Editing a nanobody against methylglyoxal synthase

The target was methylglyoxal synthase from Bacillota: MNIGLTAHNSKKTLLESFCIAYKGIFKKHTLIATNATANHIAKATGMKVTSLLPGQMGGSKQMQNMIANNDIDLVIFFHSADLEQDAESMNLAEISRLCDMYNIPLATNIATAESLVLCLDRGDMEWRDYK

The starting nanobody, numbered sequentially rather than by an antibody scheme, was: QVQLVETGGGLVQPGGSLKLSCAASGSSRTFDVMGWYRQAPGKQRELVATMSSSGQTFSEDSVKGRFTISRDNAKNTVYLQMNSLKPEDTAVYYCNALLDGEDVKTYWGQGTQVTVSS

Predicted complex (target, then binder):
Amino acid sequence: MNIGLTAHNSKKTLLESFCIAYKGIFKKHTLIATNATANHIAKATGMKVTSLLPGQMGGSKQMQNMIANNDIDLVIFFHSADLEQDAESMNLAEISRLCDMYNIPLATNIATAESLVLCLDRGDMEWRDYK
Amino acid sequence: QVQLVETGGGLVQPGGSLKLSCAASGSSRTFDVMGWYRQAPGKQRELVATMSSSGQTFSEDSVKGRFTISRDNAKNTVYLQMNSLKPEDTAVYYCNALLDGEDVKTYWGQGTQVTVSS
């Protein structure tokens, strides 16, 4: 499964900690992230992470394009509600719209992310193969 | 201090070509990502194309096939070859760059005007 991982700057440490906690599951899958997020996760966990461009320099649109092409099976996006709403930052409304359009599971908080990662590990997302 | 200087803008007829250049100076560190934004009058600044030092690129759909980004890492210079120019490409084009080892801080040039008009 291809897992899209991204976070606004204020949430990158939270995402890093989550990936450490669930490394045993994440290492079984292909991880894709914007540049700064990919570096944080790879450095903290030793896992291979496919690095896109920096979010503000095209990486956000690369991720959105991968979602629109149905190349992502699960998105985890820990966002800041009040600091990173500029047009060039990863936009929650657009990610949510694309995930709704292509029936891609989306977690924007740790409780949802934990539930989805456990579902992934049980094989509960194999319906993605029929999309 | 990091400085980015754009050159190559000007007036061109529809269907014509221009090549923009942006030279970066003021740091001994590698510029990890360099790219181009543009802003037309009354519009928001938009991403045009970017390129990492390792050669990964992104281009907006509206310019794919017409614009080609390239860079010379030894000169810390990024280029934008713009072909088949249209009036809607009229904008101020800004160079943008990220230093290696920085996560979010980007540097901006002052911009160069591109005008496509008959």

Every structure and every verdict on binding here came from computation, and none was measured in an experiment.

The first mutant, F58Y/E102D, gave a predicted gain over the starting design. In the binder's CDR2, F58 had rested against target G58, K61 and Q62, and tyrosine kept an aromatic ring against the latter two. In CDR3, E102 had lacked a steady partner, while the shorter aspartate brushed target A36 and N39. Binder D103 also traded its contact with target A36 for a backbone hydrogen bond to target Q56. Neither edit could be credited alone, and both were carried forward in the incumbent, the best design so far.

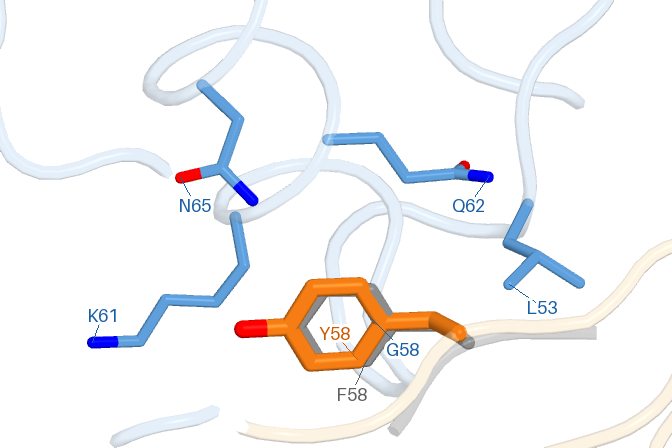
F58Y beside target G58, K61 and Q62, with the old side chain in gray, the new one in orange and target residues in blue. In every panel, a dashed line is a polar contact in that particular model; the text follows the consensus of the predictions, so the two can differ.

V33A/D100Y/V104I was predicted to be very harmful. Binder V33 had sat against a hydrophobic patch formed by target L53, P54 and M57, whereas D100 had no stable contact and V104 only grazed target N9 and Q56. The mutant could not be placed reliably on the target, so there were no new contacts to explain the loss.

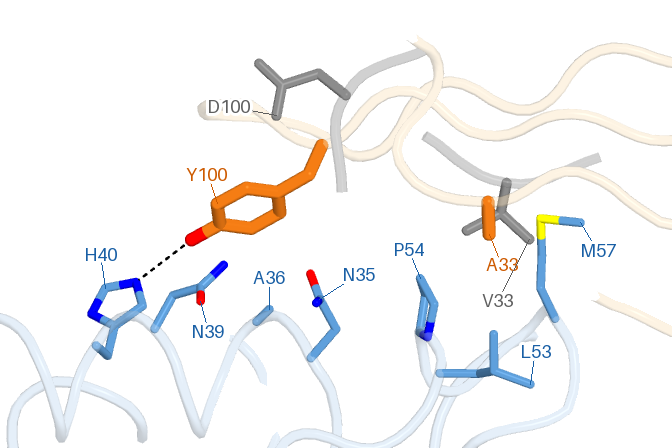
V33A and D100Y, with target A36, N39, H40, L53, P54 and M57.

D100Y/V104I also brought a large predicted loss against the incumbent. Both edits added bulk at CDR3 positions that had made little or no contact, and again no trustworthy binding mode emerged. Keeping the binder's V33 was not enough to rescue this pair.

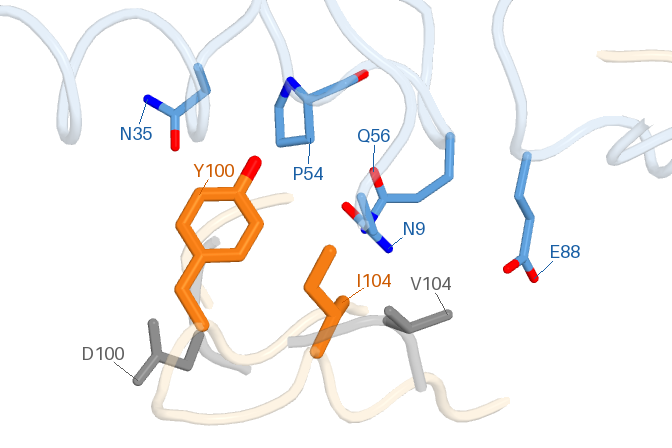
D100Y/V104I laid onto the incumbent's pose, near target N9, N35, P54 and Q56.

L98Y/D100Y was expected to reduce affinity sharply. Binder L98 had made a nonpolar contact with target P54, and the mutant's position on the target was uncertain. Two new aromatic rings may have been hard to fit among the surrounding side chains.

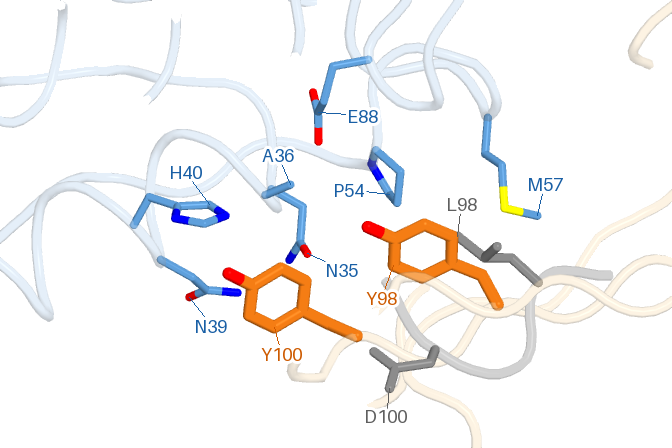
L98Y/D100Y, with target N35, A36, H40, P54 and M57.

For D100Y/D103E, the result was a large predicted loss. Binder D103 had formed a backbone hydrogen bond with target Q56, and glutamate kept its charge on a longer side chain. With no dependable model of the complex, the fate of that bond was unknown.

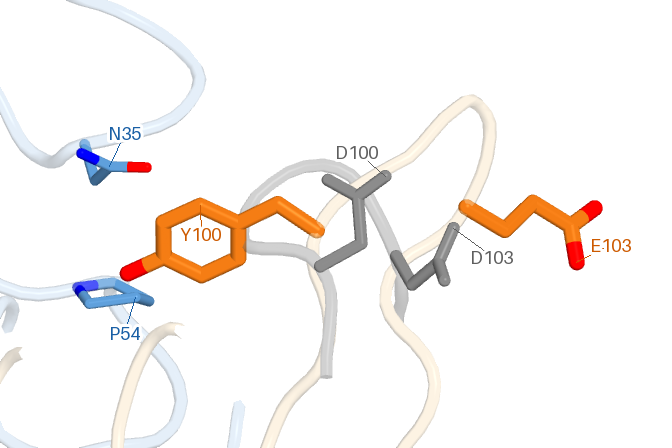
D100Y/D103E overlaid on the incumbent's pose, with target N35 and P54.

N96H/G101E was predicted to be harmful. Histidine at binder position 96 lay against target M57 as asparagine had. G101 had only skimmed target N35 and A36, while glutamate pressed against N35 and hydrogen-bonded to it. Elsewhere, though, binder Q56 lost its hydrogen bond to target Q62, and binder T106 came away from target M57. Those losses may have outweighed the new bond.

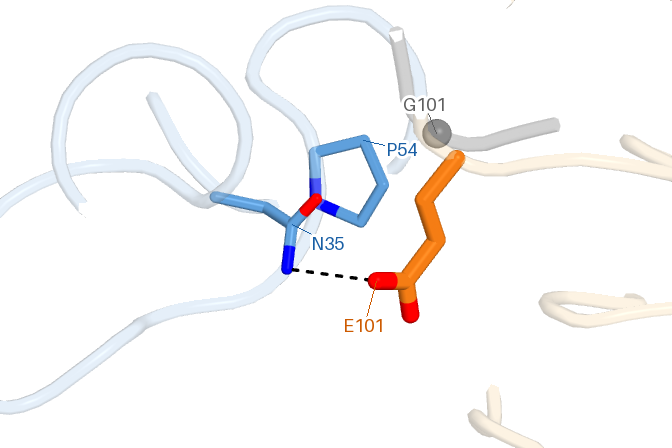
G101E next to target N35 and P54.

T50G/A97L produced a large predicted loss. Binder T50 had both leaned on target M57 and hydrogen-bonded to its backbone, a double role that suits threonine's methyl and hydroxyl groups. Glycine has neither, and leucine added bulk where binder A97 had scarcely reached M57. Either edit could explain why the mutant found no convincing placement.

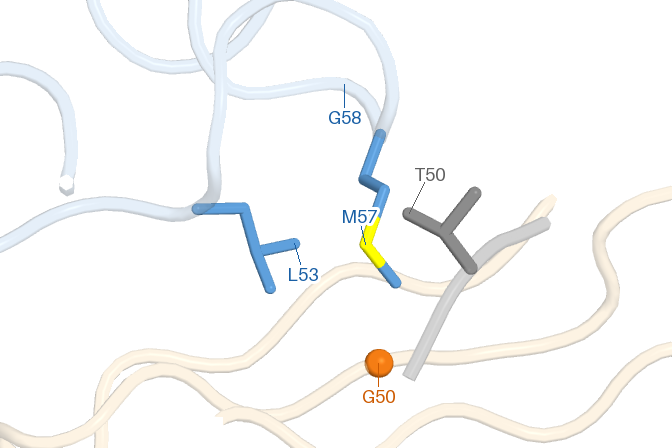
T50G beside target L53, M57 and G58.

V33I/G101T was expected to reduce affinity greatly. Isoleucine enlarged the binder side chain facing target L53, P54 and M57, while threonine replaced a flexible glycine near target N35 and A36. Crowding and a stiffer loop were both plausible causes, but the modelled complex was too uncertain to tell them apart.

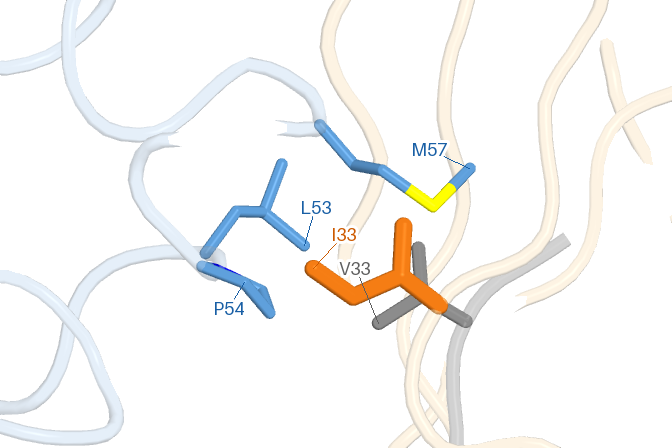
V33I laid onto the incumbent's pose, facing target L53, P54 and M57.

V33A/L98Y/D100Y was expected to enhance affinity, and it became the incumbent. Binder A33 gave up valine's contact with target L53 but kept P54 and M57. Y98 held leucine's contact with target P54, extended to M57 and N35, and hydrogen-bonded to N35. Y100, replacing an unengaged aspartate, lay against the target's helical residues A36, N39 and H40 and hydrogen-bonded to H40. Tyrosine suits such partly polar surfaces because it pairs a broad ring with a hydroxyl. Binder L47 and T50 also picked up target M57 and L53 respectively, while binder D103 lost its bond to target Q56 and binder T106 left M57.

This mutant differed from L98Y/D100Y only by V33A, so the alanine was what made the two tyrosines favorable. Since binder positions 33 and 98 both met target P54 and M57, a likely reading is that shrinking one made room for a ring at the other. That would also fit V33A failing to help earlier, when position 98 was still leucine.

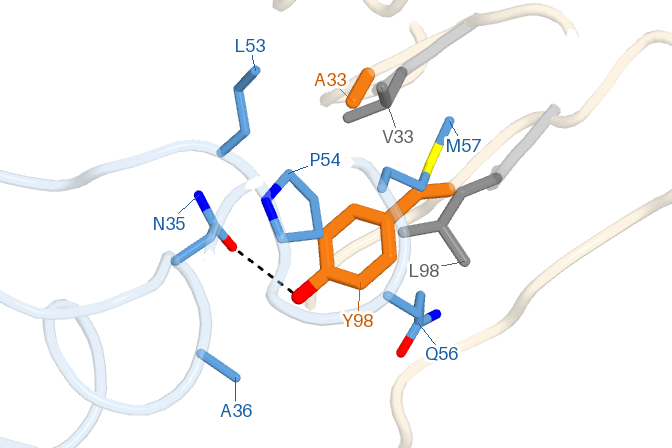
L98Y and V33A around target N35, L53, P54 and M57.

Y58D/N96H/Y98I was predicted to be very harmful relative to the new incumbent. It removed the binder ring lying on target G58 and K61, altered a neighbor of target M57, and took away the hydroxyl available to target N35. Aspartate might have seemed a good match for the lysine, but no credible complex emerged, and the blame could not be divided among the edits.

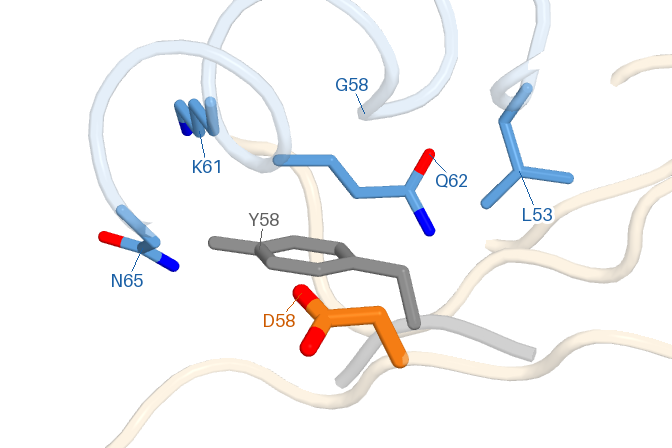
Y58D superimposed on the incumbent's pose, near target G58, K61 and Q62.

G101D/D103E was predicted to be helpful, and both edits joined the incumbent. Neither binder position had a steady target contact before or after, and binder Q56 lost its hydrogen bond to the backbone of target L53. The contacts did not explain this gain, though an effect on loop shape or overall charge was possible.

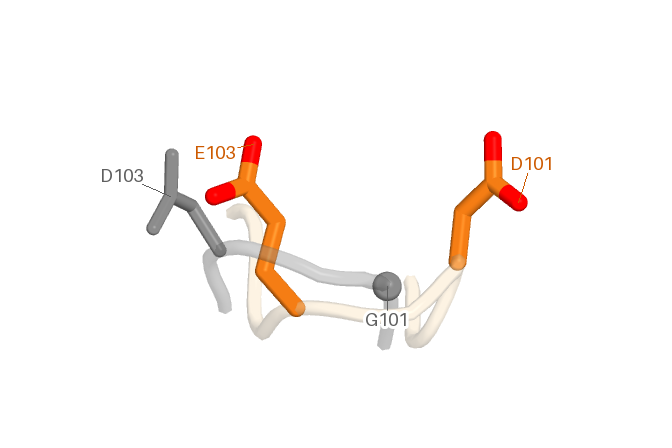
G101D/D103E, with no target residue close enough to be drawn.

S52K/Y58F/D102L led to a large predicted loss. Binder S52 had hardly touched target L53, while lysine settled against it and hydrogen-bonded to target S51. F58 kept target G58 and K61 and added L53. However, binder D102 had formed a salt bridge with target K43 in the incumbent, which leucine could not do. Binder Q56 also lost its hydrogen bonds to target S51 and Q62 and its packing against L53, although it regained the bond to the L53 backbone. The new contacts apparently did not repay what was disrupted.

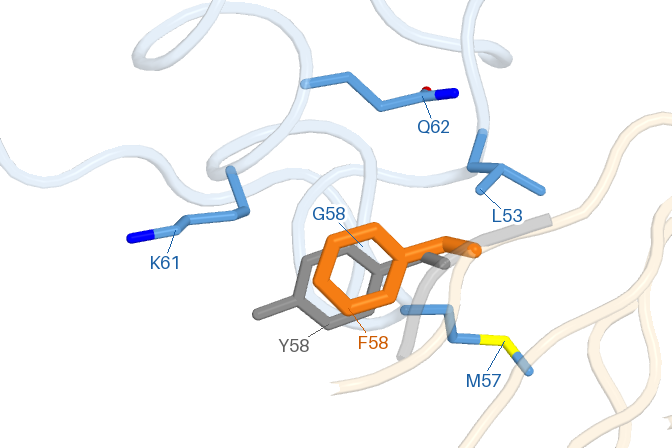
Y58F among target L53, G58, K61 and Q62.

S52T/D102S was expected to reduce affinity substantially. Threonine at binder position 52 only grazed target L53, as serine had, while S102 lost the salt bridge to target K43 and found no other partner. Binder Y58 gained target L53, and binder Q56 slipped off target L52. Together with the previous mutant, this suggested that the charge pair mattered, although both had also changed position 52.

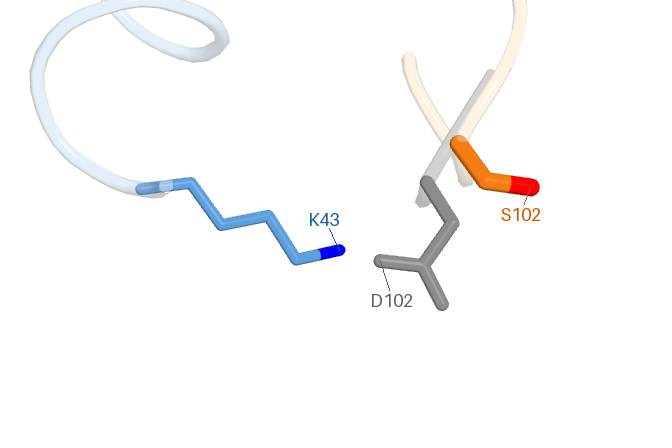
D102S with target K43.

A large predicted loss followed from T50W/Y100S. Binder T50 had fitted against target L53 and M57 and bonded to the M57 backbone, where tryptophan was probably too big. Serine, in turn, was probably too short to cover target A36, N39 and H40 as Y100 had. The mutant had no reliable docked structure to confirm either idea.

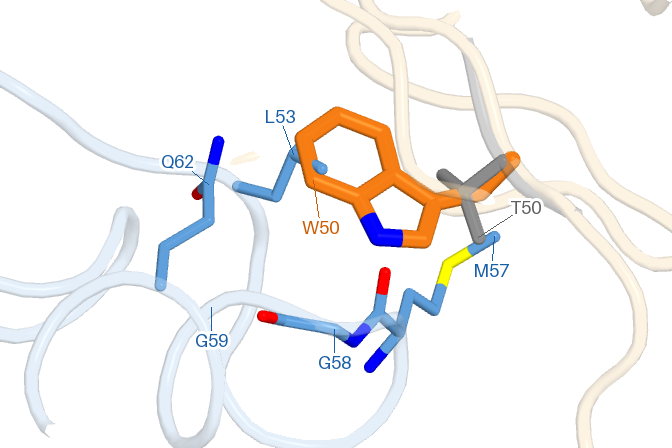
T50W laid onto the incumbent's pose, with target L53, M57, G58 and Q62.

Y58L/Y98R was predicted to be strongly harmful. It removed the binder rings that had covered target G58 and K61 on one side and N35, P54 and M57 on the other. Leucine offers no flat face, and arginine brought a charge to a partly hydrophobic patch, but these remained inferences because the mutant's placement was unresolved.

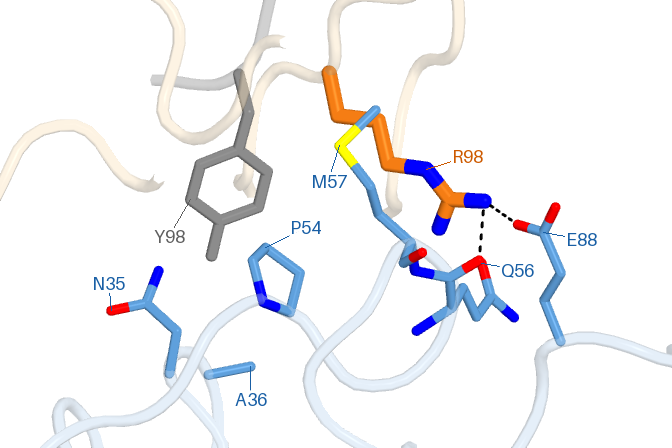
Y98R near target N35, P54, M57 and E88.

The best design overall carried V33A/F58Y/L98Y/D100Y/G101D/E102D/D103E. It showed a large predicted gain over the start, with moderate confidence in its modelled interface.

Its sequence was: QVQLVETGGGLVQPGGSLKLSCAASGSSRTFDAMGWYRQAPGKQRELVATMSSSGQTYSEDSVKGRFTISRDNAKNTVYLQMNSLKPEDTAVYYCNAYLYDDEVKTYWGQGTQVTVSS

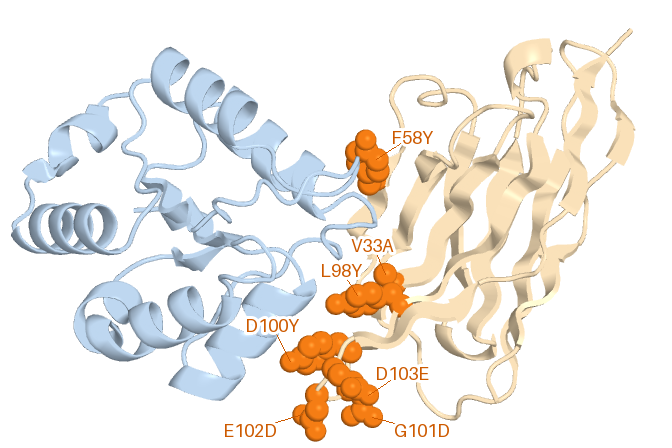
The whole final complex, with the target in pale blue, the binder in pale orange and side chains that differ from the start as orange spheres.

The predictions favored a binder that surrounded the target's L53, P54 and M57 with closely fitting side chains. That meant a small alanine at binder position 33 paired with tyrosine at 98, a compact hydrogen-bonding threonine at 50, and L47 and N96 against target M57. Around this core, binder Y37 bonded to the backbone of target Q56, and binder Q56 bonded to target S51 and Q62. The favored design also had an aromatic ring at 58 against target G58 and K61, a tyrosine at 100 reaching target H40, and an acidic side chain at 102 opposite target K43. The acidic pair at 101 and 103 was favored without any steady contact.

The predictions went against mutants that removed the rings at binder positions 58, 98 or 100, made position 50 tiny or bulky, or neutralized 102, though each of these came with other edits. They also went against Y100 in every mutant that lacked the A33 and Y98 pair, which suggests that added bulk at this interface is best judged together with the room its neighbors leave.